# Shaping a minibinder against TusA

Our target is TusA, a small sulfurtransferase. The site we are looking at is a surface formed mainly by two helices and an adjoining loop, and our binder is a helical protein of 94 residues. The structures and the effects on binding all come from computation, so any of them may be mistaken.

Here is the target sequence: MSETVLDVKGLSCPLPVLKANKALRSLPAGARLTVLATDPASVKDFQAYARETGHALVSFSEGAGLYRFTLRKRKDTVASEAG

And here is the starting binder: SRALREIDRLMRRVRRLRRQFRRVLREDPGNRAAKRRLRAMMVDIVRSLMRMVGMSGEAQREVIAAMGPEDDPNAEDPYVAAMLLAREARALNQ

Computed backbone of the complex, before any changes:
Amino acid sequence: MSETVLDVKGLSCPLPVLKANKALRSLPAGARLTVLATDPASVKDFQAYARETGHALVSFSEGAGLYRFTLRKRKDTVASEAG
Amino acid sequence: SRALREIDRLMRRVRRLRRQFRRVLREDPGNRAAKRRLRAMMVDIVRSLMRMVGMSGEAQREVIAAMGPEDDPNAEDPYVAAMLLAREARALNQ
């Protein structure tokens, strides 16, 4: 299983989430994406994003000004976008 | 306030466009022209919200690039960008 890491350190809302969304479109259902961000708004942003899209925010951690999010792409169902 | 009412108006419009876009995906997935047109209208709303937030021209170009080309009928709708920008714009006007 590949592990994809997206580096969005230094970027501000809404860019970390938008780049994560684009990266998830290229991944298969169930795949994980790790996102590295520094914007503290990212916590609420990724929570809202997961809720809106159905992707799972599996976990996140914070230390030394770095936020690390683990997302899992939702399973392909009738809600899957053409993409 | 006037700015908050405008944000609400823009978000009502983008939600309506998103419903139409999703309907095309379900009922007429081969209609690339309709998908492109609806997406372009939603991107215009994103541009309005970026201006209300006061983003630089460079930051705005980065947001547009992150969503994908305007002429890609298979790109996802820009609702995520609009949602997050509206939250920012509301915070700036409260």

At the outset, the binder's third and fourth helices lie against a hydrophobic patch around the target's Pro14, Leu15, Val17 and Leu18, with polar residues such as Asn21, Asp45 and Glu52 nearby. We compare each design with the best one so far, which we call the reference. Substitutions are always in the binder.

## L85W

We begin in the fourth helix, where Leu85 rests against the target's Pro14, and replace it with tryptophan. Predicted affinity decreases sharply. The design has no reliable bound arrangement to inspect, but the large indole ring probably needs more room than this spot offers. The starting binder remains our reference.

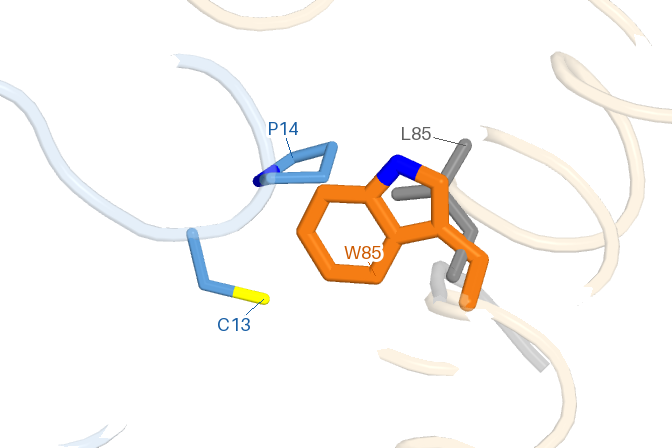
L85W beside the target's Cys13 and Pro14, with the old side chain in gray, the new one in orange and target residues in blue. Dashes in these pictures mark polar contacts in a single prediction; the text goes by what most predictions agree on, which may be fewer bonds.

## F21Y

Phe21, in the binder's first helix, makes no lasting contact with the target. Adding a hydroxyl to make tyrosine is predicted to be advantageous, and this design becomes the reference. Tyr21 has no lasting contact either, so the interface does not explain the gain.

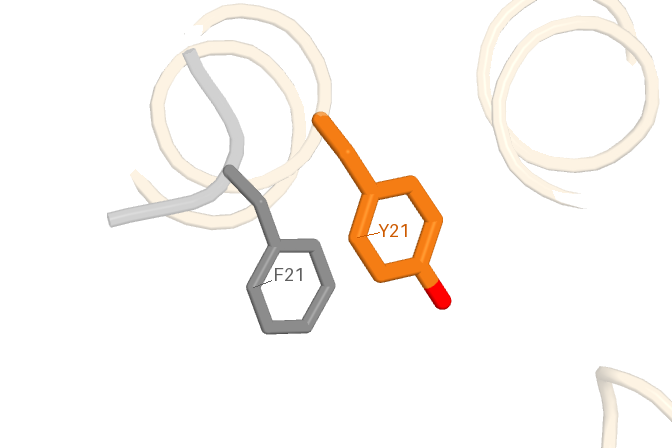
F21Y, with no target residue near enough to be drawn.

## V63E

Now to the third helix, where Val63 nestles against the target's Pro14 and Leu15. Glutamate here is predicted to be severely damaging, and we drop it. No dependable complex emerges. The likely problem is that a charged group must give up water to sit against nonpolar side chains that offer nothing in return.

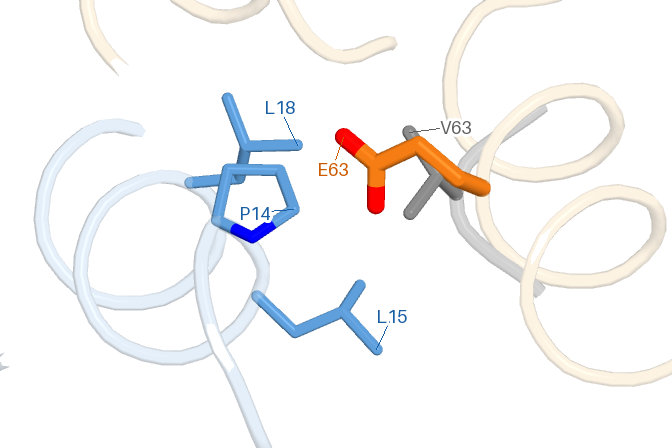
V63E laid onto the earlier design's pose, with the target's Pro14, Leu15 and Leu18.

## V46I and V63E

This design takes the same glutamate in place of Val63, next to the target's Pro14 and Leu15, and adds isoleucine at Val46, a second-helix residue with no regular target contact. Predicted affinity falls steeply, so the reference stands.

The binder shifts, and Glu63 lies against the target's Leu18 instead. A salt bridge forms from binder Glu62 to target Lys19, but binder Arg18 and Tyr79 both lose target Glu52. Ile46 stays clear of the target and evidently cannot rescue the glutamate.

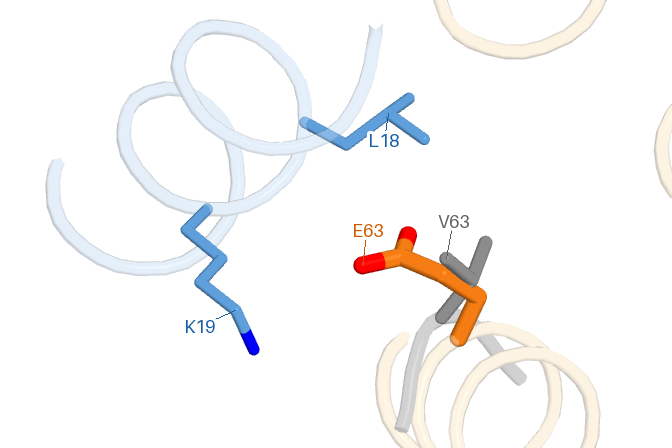
V63E with the old binder laid onto the new pose, near the target's Leu18 and Lys19.

## D72N and Y79F

Next we neutralize Asp72, a loop residue without a stable target contact, and remove the hydroxyl from Tyr79, which leans on the target's Glu52 from the fourth helix. Predicted affinity increases, and both substitutions enter the reference.

Phe79 still leans on Glu52, so that contact does not require the hydroxyl, while Asn72 finds no partner. Binder Arg15 also gains a salt bridge to Glu52. That may contribute, though we cannot divide the credit between the substitutions.

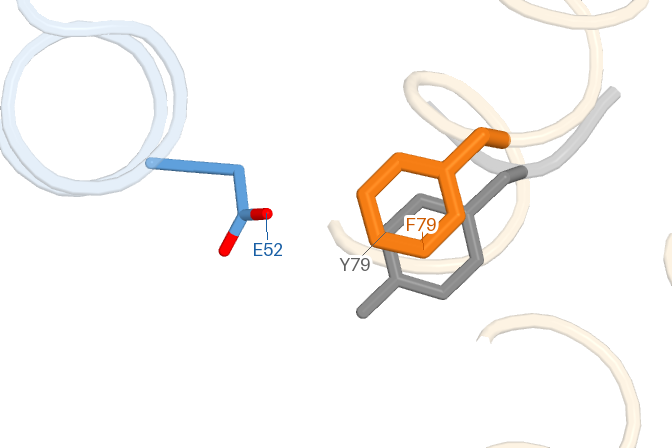
Y79F beside the target's Glu52.

## L84K

Leu84 sits in the middle of the fourth helix's binding face, touching the target's Pro14, Val17 and Asp45. What happens with lysine? It is predicted to be very harmful, and we keep leucine. No convincing bound structure results. Although Asp45 offers an opposite charge, the cost of burying lysine beside proline and valine probably outweighs that attraction.

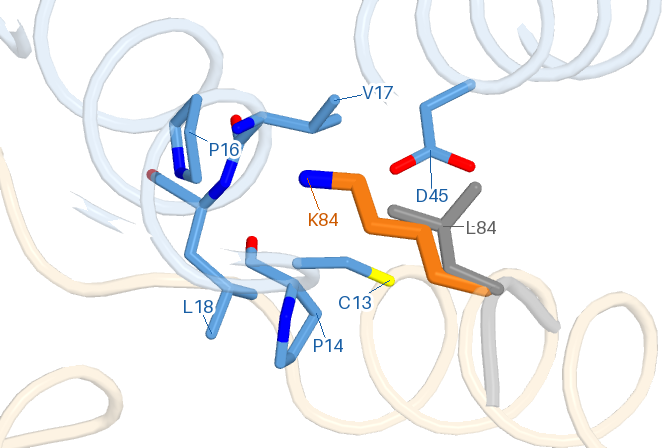
L84K laid onto the earlier design's pose, among target residues including Pro14, Val17, Leu18 and Asp45.

## E62N and N74S

Glu62, in the third helix, grazes the target's Leu15, and the loop residue Asn74 just reaches the target's Arg25. Changing them to asparagine and serine is predicted to be harmless, with no clear gain, so the reference is unchanged. The new side chains brush the same partners, suggesting that these marginal contacts accept other polar residues.

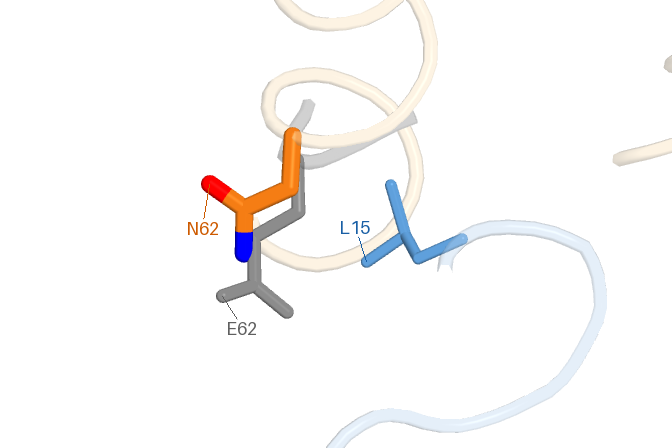
E62N beside the target's Leu15.

## E88F

Farther along the fourth helix, Glu88 makes only glancing contact with the target's Cys13. With phenylalanine in its place, predicted affinity decreases, and we leave the substitution behind. The ring finds no lasting partner, although binder Ala66 picks up target Leu18. We may simply have exchanged a water-friendly side chain for exposed hydrophobic surface.

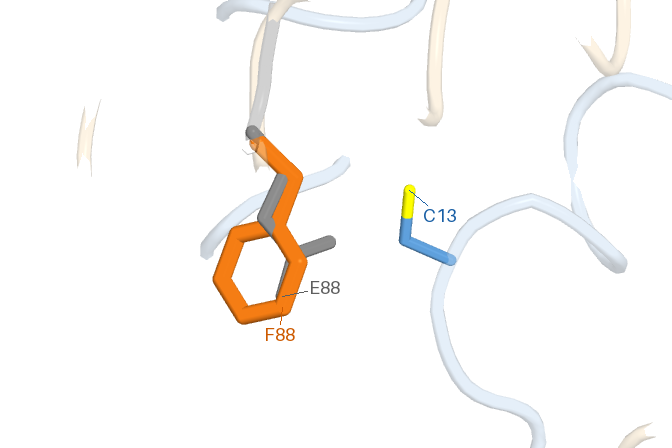
E88F near the target's Cys13.

## R26W and L85F

Here tryptophan replaces Arg26, a first-helix residue with no persistent target contact, and phenylalanine replaces Leu85 against the target's Pro14. The pair is predicted to be highly damaging and is discarded. There is no trustworthy complex to examine. Crowding at position 85 would fit what we saw with tryptophan there, but this design cannot separate the two substitutions.

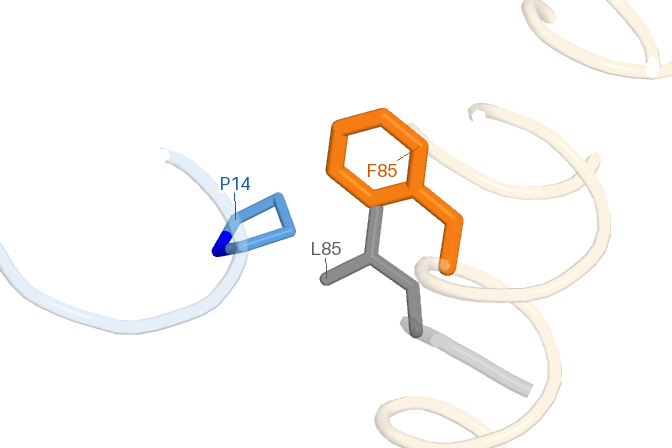
L85F beside the target's Pro14.

## R15I and L84M

We now put isoleucine at Arg15, the first-helix residue bridging to the target's Glu52, and methionine at Leu84, which meets the target's Pro14, Val17 and Asp45. Together they are predicted to be harmful, so neither is kept.

Met84 preserves leucine's contacts and also reaches the target's Tyr49. Ile15 cannot form the salt bridge, and binder Asp77 loses its hydrogen bond to target Asn21 and its salt bridge to target Arg25. These polar losses are a plausible cause.

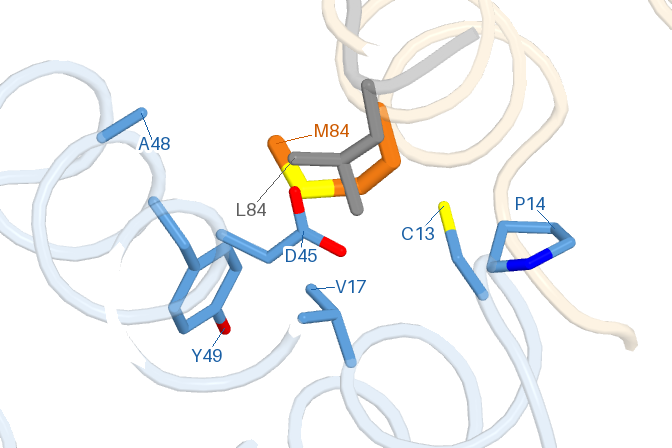
L84M among the target's Cys13, Pro14, Val17, Asp45, Ala48 and Tyr49.

## M83F and R87W

These fourth-helix residues sit a turn apart, Met83 on the target's Glu52 and Arg87 on its Ala48. Making both aromatic lowers predicted affinity, and the reference stays.

Phe83 covers Ala48 as well as Glu52, while Trp87 lies against the target's Lys44. So the rings do find contacts, but perhaps this heavily charged helix is better served by flexible side chains. Either substitution could be responsible.

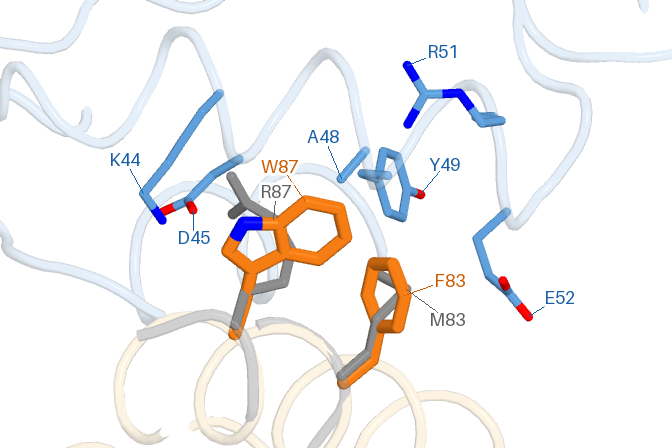
M83F and R87W facing target residues including Lys44, Asp45, Ala48 and Glu52.

## L85F

Let us take phenylalanine alone at Leu85, the neighbor of the target's Pro14. Predicted affinity drops markedly, and leucine stays.

Phe85 still touches Pro14, and binder Asn74 and Ala75 gain contacts with target Lys22 and Arg25. However, binder Arg18 loses Glu52, and binder Asp77 loses Asn21 and Arg25. The ring probably keeps the binder from seating as before, which fits every aromatic substitution we have seen here.

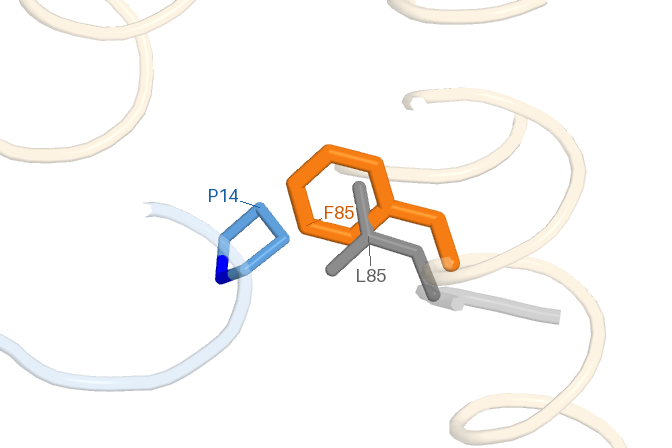
L85F and the target's Pro14.

## L25H and P78I

Neither Leu25 in the first helix nor Pro78 early in the fourth has a sustained target contact. Replacing them with histidine and isoleucine is predicted to be helpful, and this becomes our reference.

His25 reaches the target's C-terminal tail, hydrogen bonding to the backbone of Ser80 and Ala82 and resting against Ser80 and Glu81. A leucine side chain cannot make such bonds. Ile78 has no target partner, though removing proline could affect its helix, and binder Ala66 now meets target Leu18. The tail contacts are an attractive explanation, but the substitutions arrive together.

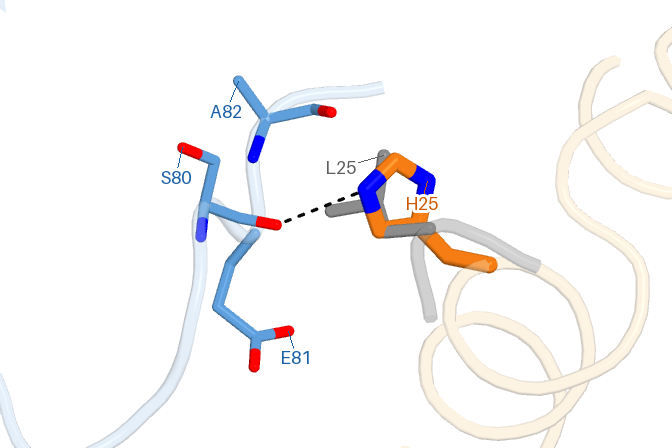
L25H with the target's Ser80, Glu81 and Ala82.

## Y21F and E62N

In this reference, binder Tyr21 skims the target's Glu81, Ala82 and Gly83, and binder Glu62 lies on target Leu15. We return the first to phenylalanine and make the second asparagine. Predicted affinity decreases, so we retain the reference.

Phe21 no longer reaches the tail, and Asn62 only brushes Leu15. Binder His25 loses its Ser80 hydrogen bond and Glu81 contact, and binder Arg15 loses Glu52. Since E62N was tolerated in an earlier pair and F21Y helped alone, the missing hydroxyl is the likelier cause.

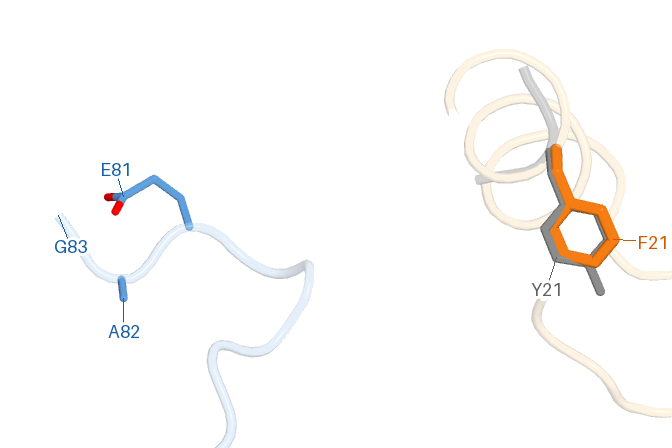
Y21F near the target's Glu81, Ala82 and Gly83.

## D77H and F79R

Asp77, early in the fourth helix, hydrogen bonds to the target's Asn21 and pairs with its Arg25, while Phe79 rests on its Glu52. Substituting histidine and arginine, respectively, brings a large decrease in predicted affinity. We keep neither.

The binder moves, leaving His77 against the target's Lys22. Arg79 does form a salt bridge to Glu52, but binder Arg15 and Arg18 lose theirs, and binder His25 loses its bond to Ser80. Removing the acid and crowding another positive charge around Glu52 may both contribute.

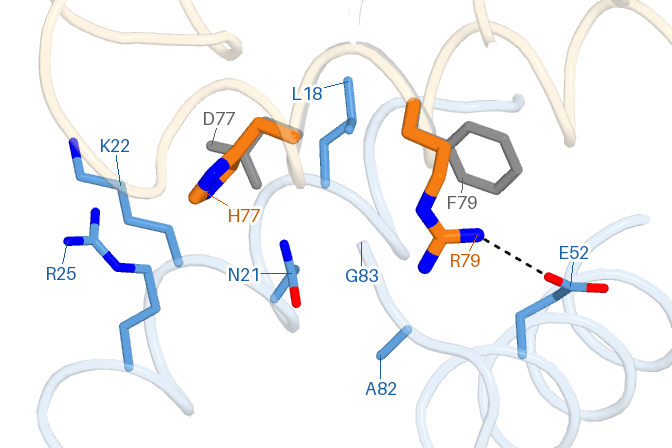
D77H and F79R with target residues including Asn21, Lys22, Arg25 and Glu52.

## L84M

We try methionine by itself at Leu84, against the target's Pro14, Val17 and Asp45. It is predicted to be tolerated, with affinity about level, and the reference keeps leucine.

Met84 holds the same partners. Small changes elsewhere seem to balance: binder Met67 gains target Leu18, for example, while Ala66 loses it. Methionine is nonpolar and similar to leucine in size, which probably explains why it fits where lysine does not. This also points toward R15I as the trouble in the earlier pair, although the reference has since changed.

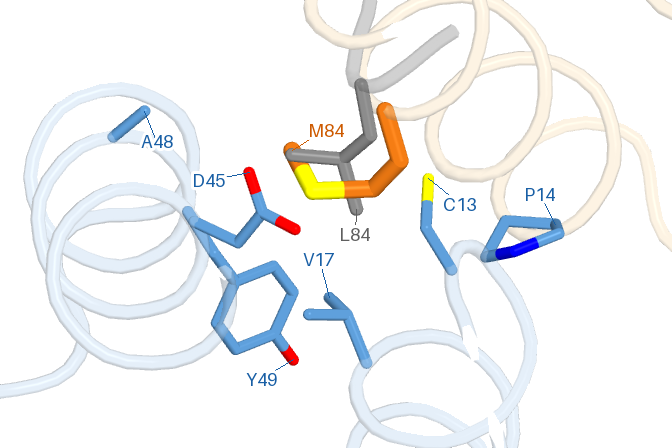
L84M with target residues including Pro14, Val17 and Asp45.

## What TusA asks of a binder

The best design carries F21Y, L25H, D72N, P78I and Y79F, and its predicted affinity is far above that of the starting binder.

Its sequence is: SRALREIDRLMRRVRRLRRQYRRVHREDPGNRAAKRRLRAMMVDIVRSLMRMVGMSGEAQREVIAAMGPEDNPNAEDIFVAAMLLAREARALNQ

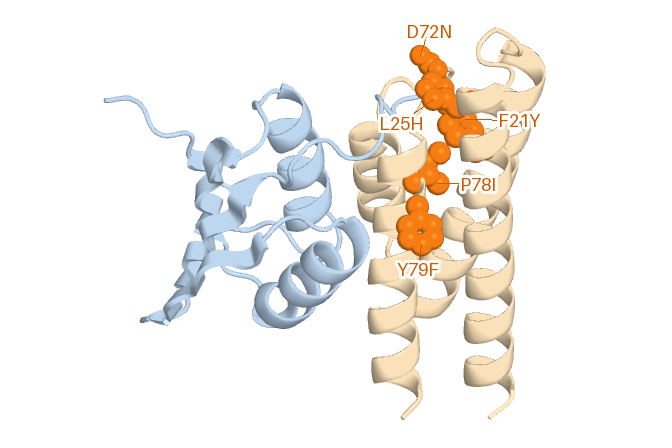
The final complex, with the target in pale blue, the binder in pale orange and side chains that differ from the start as orange spheres.

The predictions favor a nonpolar center, with binder Val63, Ala66, Val80, Ala81, Leu84 and Leu85 covering the target's Pro14, Leu15, Val17, Leu18 and Tyr49. Position 84 accepts leucine or methionine, while position 85 prefers leucine to either aromatic residue tried.

Around that center, they favor matched polar partners. Binder Arg15 and Arg18 pair with target Glu52, which Phe79 and Met83 also touch, and binder Asp77 engages target Asn21 and Arg25. At the target's tail, binder His25 bonds to the backbone and Arg22 pairs with Glu81, with tyrosine preferred nearby at position 21. These tail contacts deserve some caution, since chain ends are often mobile.

Finally, the predictions argue against charge at binder positions 63 and 84, aromatic bulk at 85, phenylalanine at 88, and rings at 83 and 87 together. They favor keeping the close hydrophobic fit along with the polar contacts around it.